# A helical minibinder against a plant aminotransferase

The target was a class IV aminotransferase from a flowering plant, possibly a single domain of it.

Target sequence: MSNCRFLYHNGVVLEAPPVATFLQSLPGAYTTTRTIDSGTSFLFWERHMKRLSSSIRILLDSKPELLFSSGSSSRFWLNQMAHESSVYDLVNGSMSKAMSSVVVKERGRLCGEELAVTVLVNGNAEKLSRLGDEKVVDCLDVWLHIGGYSLGVGEKAASLALVGSGRDVANAKYSDWVRLRTPLEKFRPPSTTELLLSNDGDHLLEGCVTNFFVVCRKKSSSGSLYGESLREFEVQTAPVTDGVLPGVIREIVIEVCLSKGIPYRERAPSWSERELWEEAFITSSLRIVQHVGTIKVPVGSLEALACTKPEEIEWKEKRFEEGPGMITKLIQKAITERGIEEGFPLKDLYD

Starting minibinder, 88 residues: MSLARLHFAGKRALERGDRRAAQRAFRALFDQIERQIDQMERRGEPSAERREFIEFLRELFELLEREFLPHMSGENRAKLRRLQRRVR

A model of the two together, with the target as the first chain:
Amino acid sequence: MSNCRFLYHNGVVLEAPPVATFLQSLPGAYTTTRTIDSGTSFLFWERHMKRLSSSIRILLDSKPELLFSSGSSSRFWLNQMAHESSVYDLVNGSMSKAMSSVVVKERGRLCGEELAVTVLVNGNAEKLSRLGDEKVVDCLDVWLHIGGYSLGVGEKAASLALVGSGRDVANAKYSDWVRLRTPLEKFRPPSTTELLLSNDGDHLLEGCVTNFFVVCRKKSSSGSLYGESLREFEVQTAPVTDGVLPGVIREIVIEVCLSKGIPYRERAPSWSERELWEEAFITSSLRIVQHVGTIKVPVGSLEALACTKPEEIEWKEKRFEEGPGMITKLIQKAITERGIEEGFPLKDLYD
Amino acid sequence: MSLARLHFAGKRALERGDRRAAQRAFRALFDQIERQIDQMERRGEPSAERREFIEFLRELFELLEREFLPHMSGENRAKLRRLQRRVR
């Protein structure tokens, strides 16, 4: 068995537990990506480091208990920001040491399979006790989880169901969300592959582990007598200010839309406008862009959902085509090309 | 009819092996694209909006070629190439 699957912390290499178990066991900000090119590069690594640094700053400012497991709740470090370059150097340094340890142990071999890479950064409680002179980055620990990932065979359509309210501190990616989202599972309909969130039952924010997009026909807008627009559709996704994660792939989708002339608007897709939705897709770091085949929304209010037996919930359904649509395919192709361009070679960690 | 629906019509026809329906869908798709190009040329759209639309069409034609070209009749192939030249 290849030993390229491991958990690394402070010079210690351990057997990798299931990634969900790992994330539930520690507070922290985290990011997940995967390898590409037979395990030789990290996909969108620098973007992941930027998003990780942003999550750390957001948690320090608003909910430091999600970054630190116990100890002081001192507000001193709330005014200090982890610098992007400091987090980048900390993580890359830890990864370099981890890879060197594994390569030596495995006689210079990292297996050629594709792997999921999860980086978690949390607070070091011992360093917190000396808050006076230390920068926040000096109080941080890095945990590295390298494991397999299970994606379905082939590219099947996702099935979504709206089940709950948006996340607290939604613009940061933190490990306690794994625990916090567990109660939503009781509402998951059969064959559902992702759970959607909304604060009002109409404006769809994001999935539990994905960002959410629609390709929406434009309504005829104002009283122009001359009428026709060249651009009959737009891609919509909820803005980060509505309470969604600024996902790495979400950012790239937006950039692709702008650079490839695909009309785009940051707006939470409205369920009441679902008759205009031609395509839908979700984004995540492991699956990249996955088309949506169905969306279920409860007939009643989200408040009433908590008072309804799961088997008695009535669902309205929007169906899409089984395969990805034209715009989804254009975006998939562009992101694949971008991922090749932005691959971060593992060899660059050794110098 | 929207480009998205015409694209799906082509896909569905291919999936069920209906070659004649596929050619009709391809023709309808290209005719709709042609109408949009004609409309762009008649309107005084801002330069930036025209450039964005042309870039979208280039990406779209590349996709359609990859996806549908092996299945196109000679007539449909010729139409696609004429449209491609109009956005060069």

The target's site combined hydrophobic side chains (Leu230, Phe233, Met326, Ile327, Leu330) with charged ones, including Glu232, Lys260, Glu278, Glu321 and Lys329. Three binder helices lay against it. All structures and outcomes here were computed, so every statement about binding is a prediction rather than a measurement. Each design changed the best binder so far, called the reference.

## The polar edges of the site

The Arg5→Lys/Glu52→Lys substitution was predicted to enhance affinity, and this design became the reference. In binder helix 1, Arg5 had formed a salt bridge with target Glu278 but sat near the like-charged target Arg217. Lys5 gave up the bridge and escaped that neighbour, perhaps relieving repulsion. Position 52, in helix 3, only grazed the target before and after. Neither change could be credited alone.

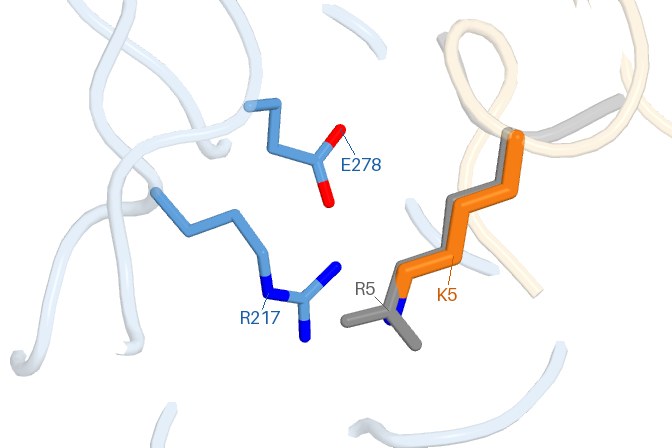
Arg5→Lys beside target Arg217 and Glu278, with the old side chain gray, the new one orange and target residues blue. These views use one predicted model apiece and draw its polar contacts as dashes; the description keeps to bonds found in a majority of the models.

Per the model, Gln36→Asp/Leu57→Met probably did not alter affinity, so the reference stood. In helix 2, Asp36 lay against target Ser229 and Leu230 as glutamine had, adding a hydrogen bond to the Leu230 backbone. Met57 only brushed that leucine, while binder Phe53 lost contact with it. These small shifts may have cancelled.

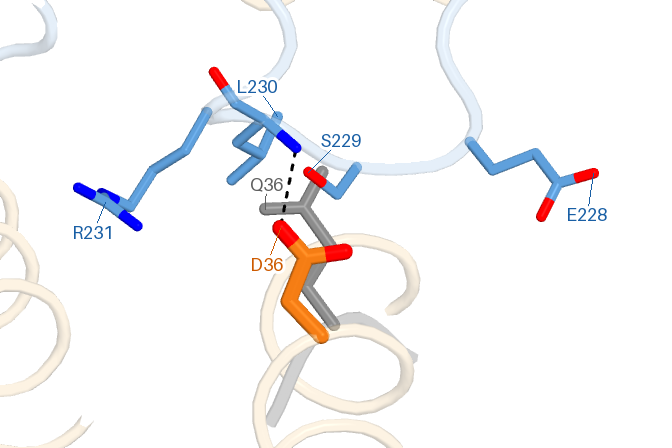
Gln36→Asp near target Glu228, Ser229, Leu230 and Arg231.

With Phe8→Lys/Lys11→Val/Arg43→Glu, predicted affinity worsened, and the design was set aside. The binder's Phe8 ring had rested on target Glu321, Pro324 and Gly325. Lys8 formed a salt bridge with target Glu278 but left the proline and glycine, while Val11 lost a hydrogen bond to the Pro324 backbone. Position 43 made no lasting contact either way. A flexible lysine was plausibly a poor replacement for a flat ring on this loop.

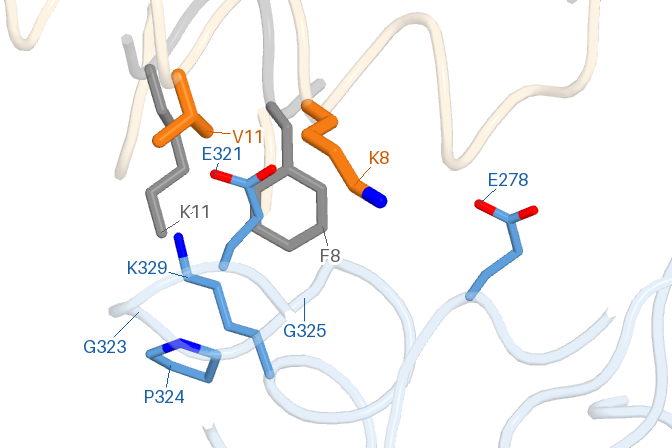
Phe8→Lys and Lys11→Val near target Glu278, Glu321, Pro324, Gly325 and Lys329.

Following Phe30→Leu/Glu55→Ser, the binder was predicted to bind more strongly, and both changes were carried forward. In helix 3, Glu55 had leaned on target Lys260, whereas the small serine hydrogen-bonded to its backbone. Binder Leu3 also gained a backbone hydrogen bond to target Glu232. Position 30 had no steady target contact, so any effect there was presumably indirect.

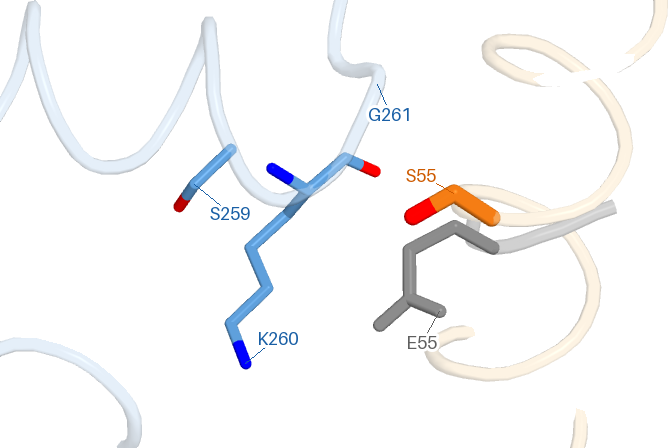
Glu55→Ser beside target Ser259, Lys260 and Gly261.

## Along the target helix bearing Met326 and Lys329

The modelled interaction of the Glu49→Arg/Leu63→Phe variant lost much of the reference's strength, and it was dropped. No reliable binding pose emerged. In helix 3, Leu63 had fitted against target Met326, Lys329 and Leu330, while Glu49 had made no steady contact. A rigid, larger ring may have crowded the leucine's space, although the arginine could also have contributed.

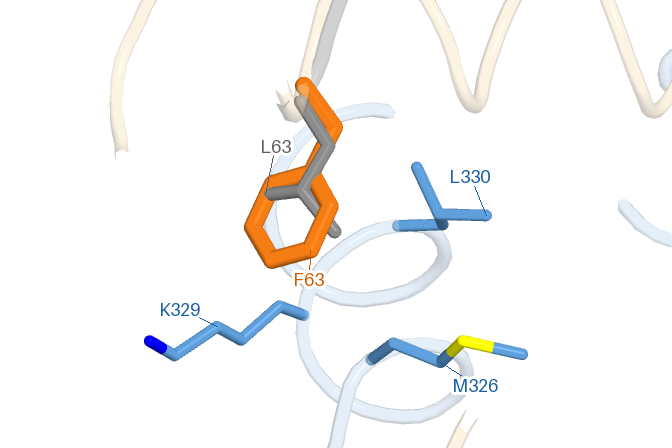
Leu63→Phe, overlaid on the earlier pose, with target Met326, Lys329 and Leu330.

The Lys11→Gln/Glu59→Gly/Ser73→Thr substitution was neutral for predicted affinity and was not kept. Gln11 replaced a like-charge approach to target Lys329 with a hydrogen bond, but Gly59 surrendered the packing and salt bridge with target Lys260. Gain and loss may have balanced. Binder loop position 73 stayed clear of the target.

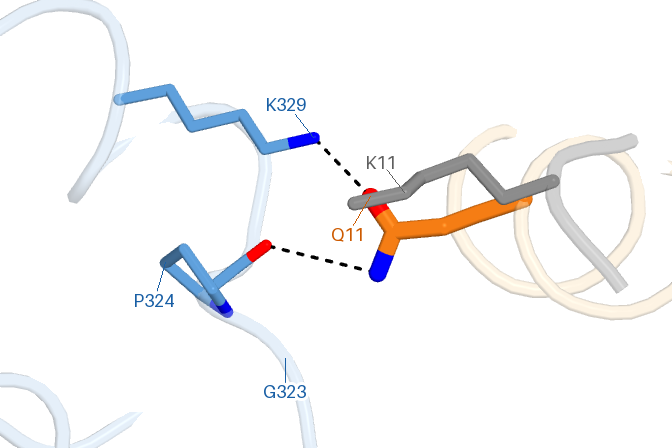
Lys11→Gln near target Gly323, Pro324 and Lys329.

According to the model, Ala4→Pro/Lys11→Leu/Glu62→Pro probably boosted affinity, making this design the reference. Binder Ala4 had touched only target Glu278, whereas Pro4 also reached Phe233 and Met326. Proline is readily accommodated in a helix's first turn, and its ring offered more nonpolar surface. Leu11 removed a positive charge beside target Lys329, and Pro62 lost a faint contact with target Lys333. The added packing and reduced repulsion were plausible causes, though neither was isolated.

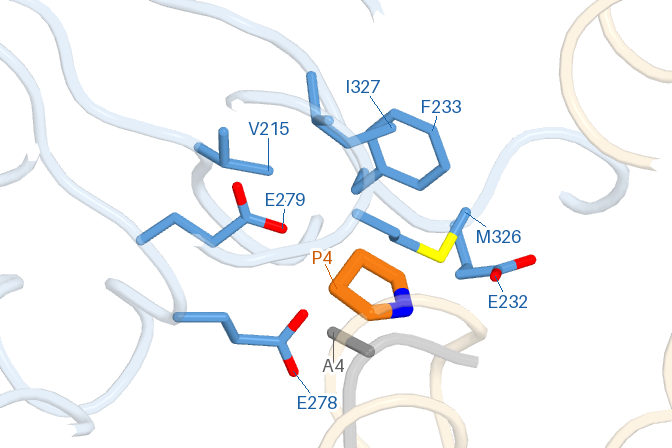
Ala4→Pro among target Val215, Phe233, Glu278, Glu279 and Met326.

## The binder's amino terminus and first helix

With Leu3→Ile/Phe8→Leu, predicted affinity worsened sharply, and the reference stayed. Binder Ile3 preserved leucine's contacts with target Glu232 and Met326. Leu8, however, held only target Glu321, abandoning Glu279, Pro324 and Gly325. That pointed toward the missing ring as the main cost, suggesting that hydrophobicity alone was insufficient at position 8.

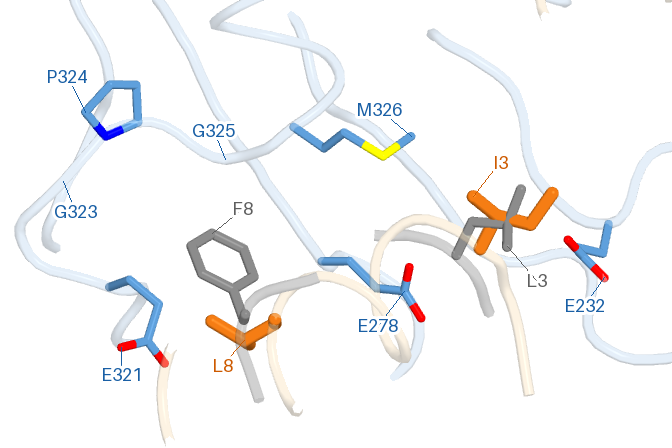
Phe8→Leu and Leu3→Ile with target Glu232, Glu321, Pro324, Gly325 and Met326.

After Pro4→Val/Lys52→Gln, the binder was expected to bind about as strongly as before, and neither change was retained. Val4 kept target Glu278 and Met326 while trading Phe233 for Glu279, and binder position 52 remained peripheral. Another compact nonpolar residue apparently served about as well as proline.

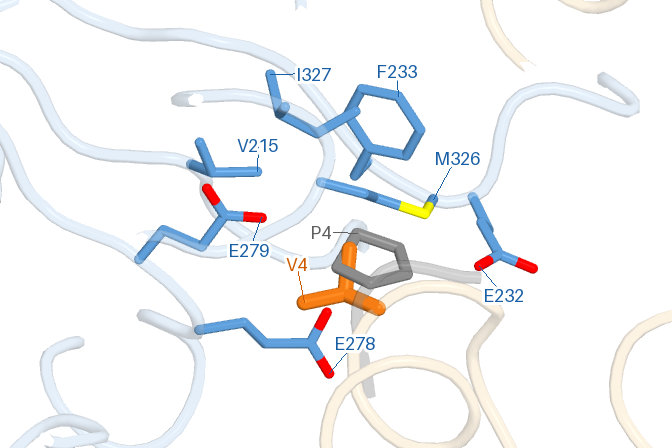
Pro4→Val near target Phe233, Glu278, Glu279 and Met326.

The predicted interaction of the Ser2→Asn/Leu3→Tyr variant lost strength against the reference, which stood. Asn2 gave up serine's hydrogen bond to target Glu278. Tyr3 still touched target Met326, but the backbone hydrogen bond to target Glu232 now came from position 2. Binder Phe56 also slipped off target Ile262 and Leu330, so the bulkier tyrosine may have disturbed the neighbouring packing.

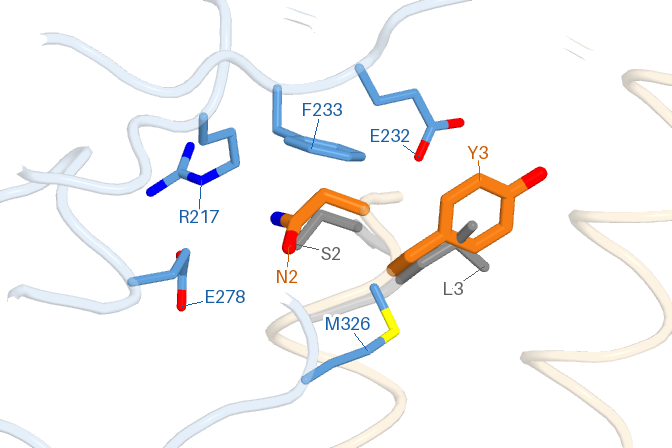
Ser2→Asn and Leu3→Tyr near target Arg217, Glu232, Glu278 and Met326.

The His7→Phe/Ser55→Glu substitution left predicted affinity about level and was not adopted. Phe7 extended histidine's contact with target Met326 to Gly325 and Lys329, but binder Phe56 lost its own contact with that methionine. Position 55 only skimmed the target with either residue, casting doubt on the serine's importance.

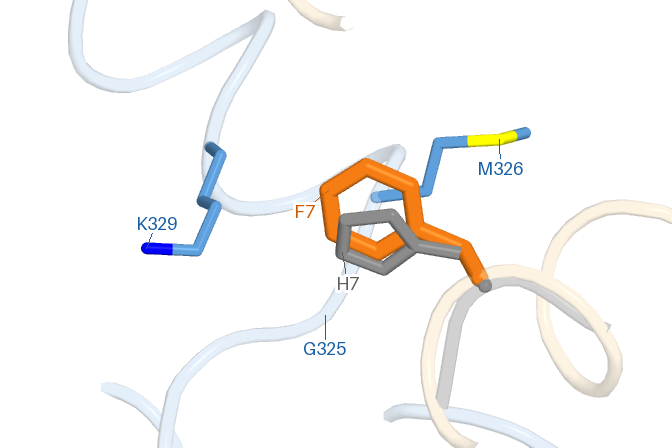
His7→Phe against target Gly325, Met326 and Lys329.

In the model, Ser2→His/Met40→Tyr probably made no difference to affinity, leaving the reference in place. His2 kept the hydrogen bond to target Glu278 and added packing against target Arg217, although binder Leu3 lost its bond to target Glu232. In helix 2, Tyr40 covered target Leu230 as methionine had. Both positions seemed to have room for a ring.

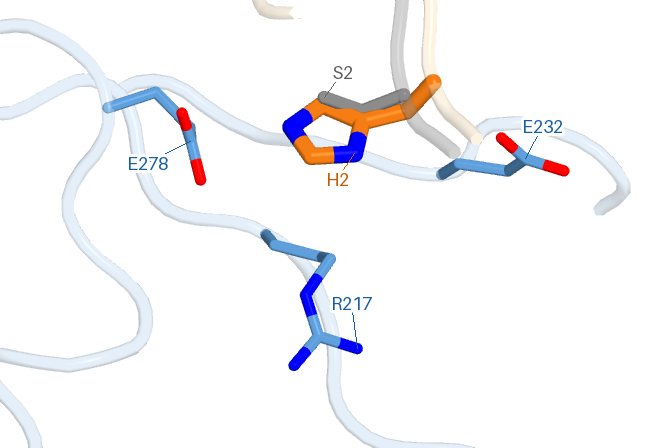
Ser2→His beside target Arg217, Glu232 and Glu278.

## The hydrophobic centre and its flanks

With Leu11→Asp/Lys52→Thr/Leu60→Val, predicted affinity was maintained, and the reference was unchanged. Asp11 gained a salt bridge with target Lys329, while Thr52 remained marginal. Val60 still touched target Met326, but binder Leu3 and Phe56 no longer did. Looser packing may have offset the bridge, and exposed charge pairs often yield little because they must displace water.

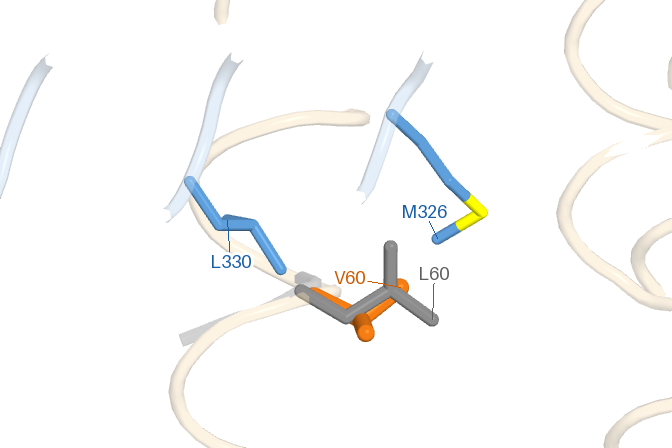
Leu60→Val near target Met326 and Leu330.

Following Glu45→Asn/Phe56→Tyr/Leu60→Pro, the binder was predicted to bind far more weakly, and the design was discarded. It had no dependable pose. Binder Phe56 had nestled among target Phe233, Ile262, Met326, Ile327 and Leu330, with Leu60 also on Met326 and loop residue Glu45 on target Leu230. Tyrosine could have forced a hydroxyl into nonpolar surroundings, and a mid-helix proline could have distorted helix 3. Their effects could not be separated.

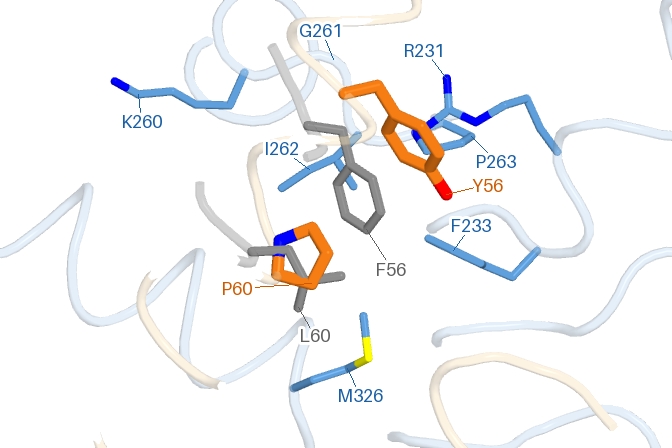
Phe56→Tyr and Leu60→Pro, overlaid on the earlier pose, with target Phe233, Lys260, Ile262 and Met326.

The modelled interaction of the Gln36→Arg/Glu59→Asp variant kept the strength of the reference without replacing it. Arg36 exchanged a hydrogen bond to target Glu232 for a salt bridge with target Glu228. The shorter Asp59 preserved the bridge to target Lys260 but lost its packing there. Position 36 had now tolerated either charge, as might be expected at an exposed edge.

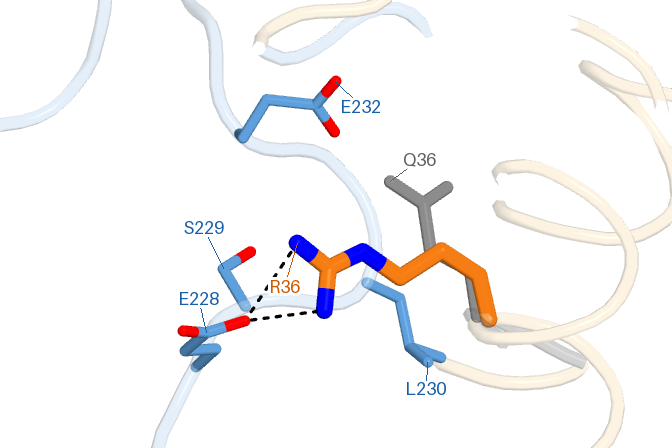
Gln36→Arg near target Glu228, Leu230 and Glu232.

The Leu3→Arg/Gln36→Asn substitution was predicted to reduce affinity greatly and was rejected. The binder could not be placed with confidence. Its Leu3 had packed on target Met326, and both replaced residues had hydrogen-bonded to target Glu232. Given the tolerance at position 36, a long, charged arginine beside the methionine was the likelier cause.

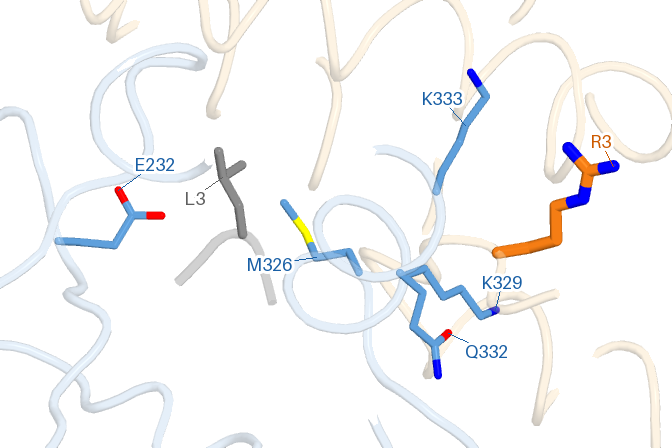
Leu3→Arg, overlaid on the earlier pose, with target Glu232, Met326, Lys329 and Lys333.

## The interface as a whole

The best design carried Ala4→Pro/Arg5→Lys/Lys11→Leu/Phe30→Leu/Glu52→Lys/Glu55→Ser/Glu62→Pro. It was predicted to bind far more strongly than the starting binder, with a confidently modelled interface.

Final sequence: MSLPKLHFAGLRALERGDRRAAQRAFRALLDQIERQIDQMERRGEPSAERRKFISFLRELFPLLEREFLPHMSGENRAKLRRLQRRVR

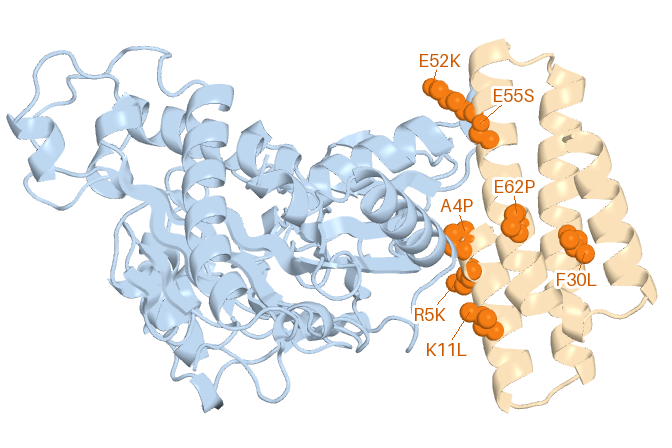
The final complex, with the target pale blue, the binder pale orange and side chains that differ from the start as orange spheres.

The predictions favored a closely fitted nonpolar centre around target Met326: binder Phe56 in the hydrophobic pocket, leucines at 3 and 63, leucine or valine at 60, and a compact proline or valine at 4. They also favored the flat ring of binder Phe8 over target Pro324 and Gly325. Beside target Lys329, binder position 11 accepted neutral or acidic residues, and binder positions 36, 52, 55 and 59 tolerated varied side chains. New salt bridges brought no evident gain.

Because changes always came in groups, the cautions remain inferences. The predictions argued against replacing binder Phe8, putting bulk or charge at 3, enlarging 63, adding a hydroxyl at 56 or placing proline at 60.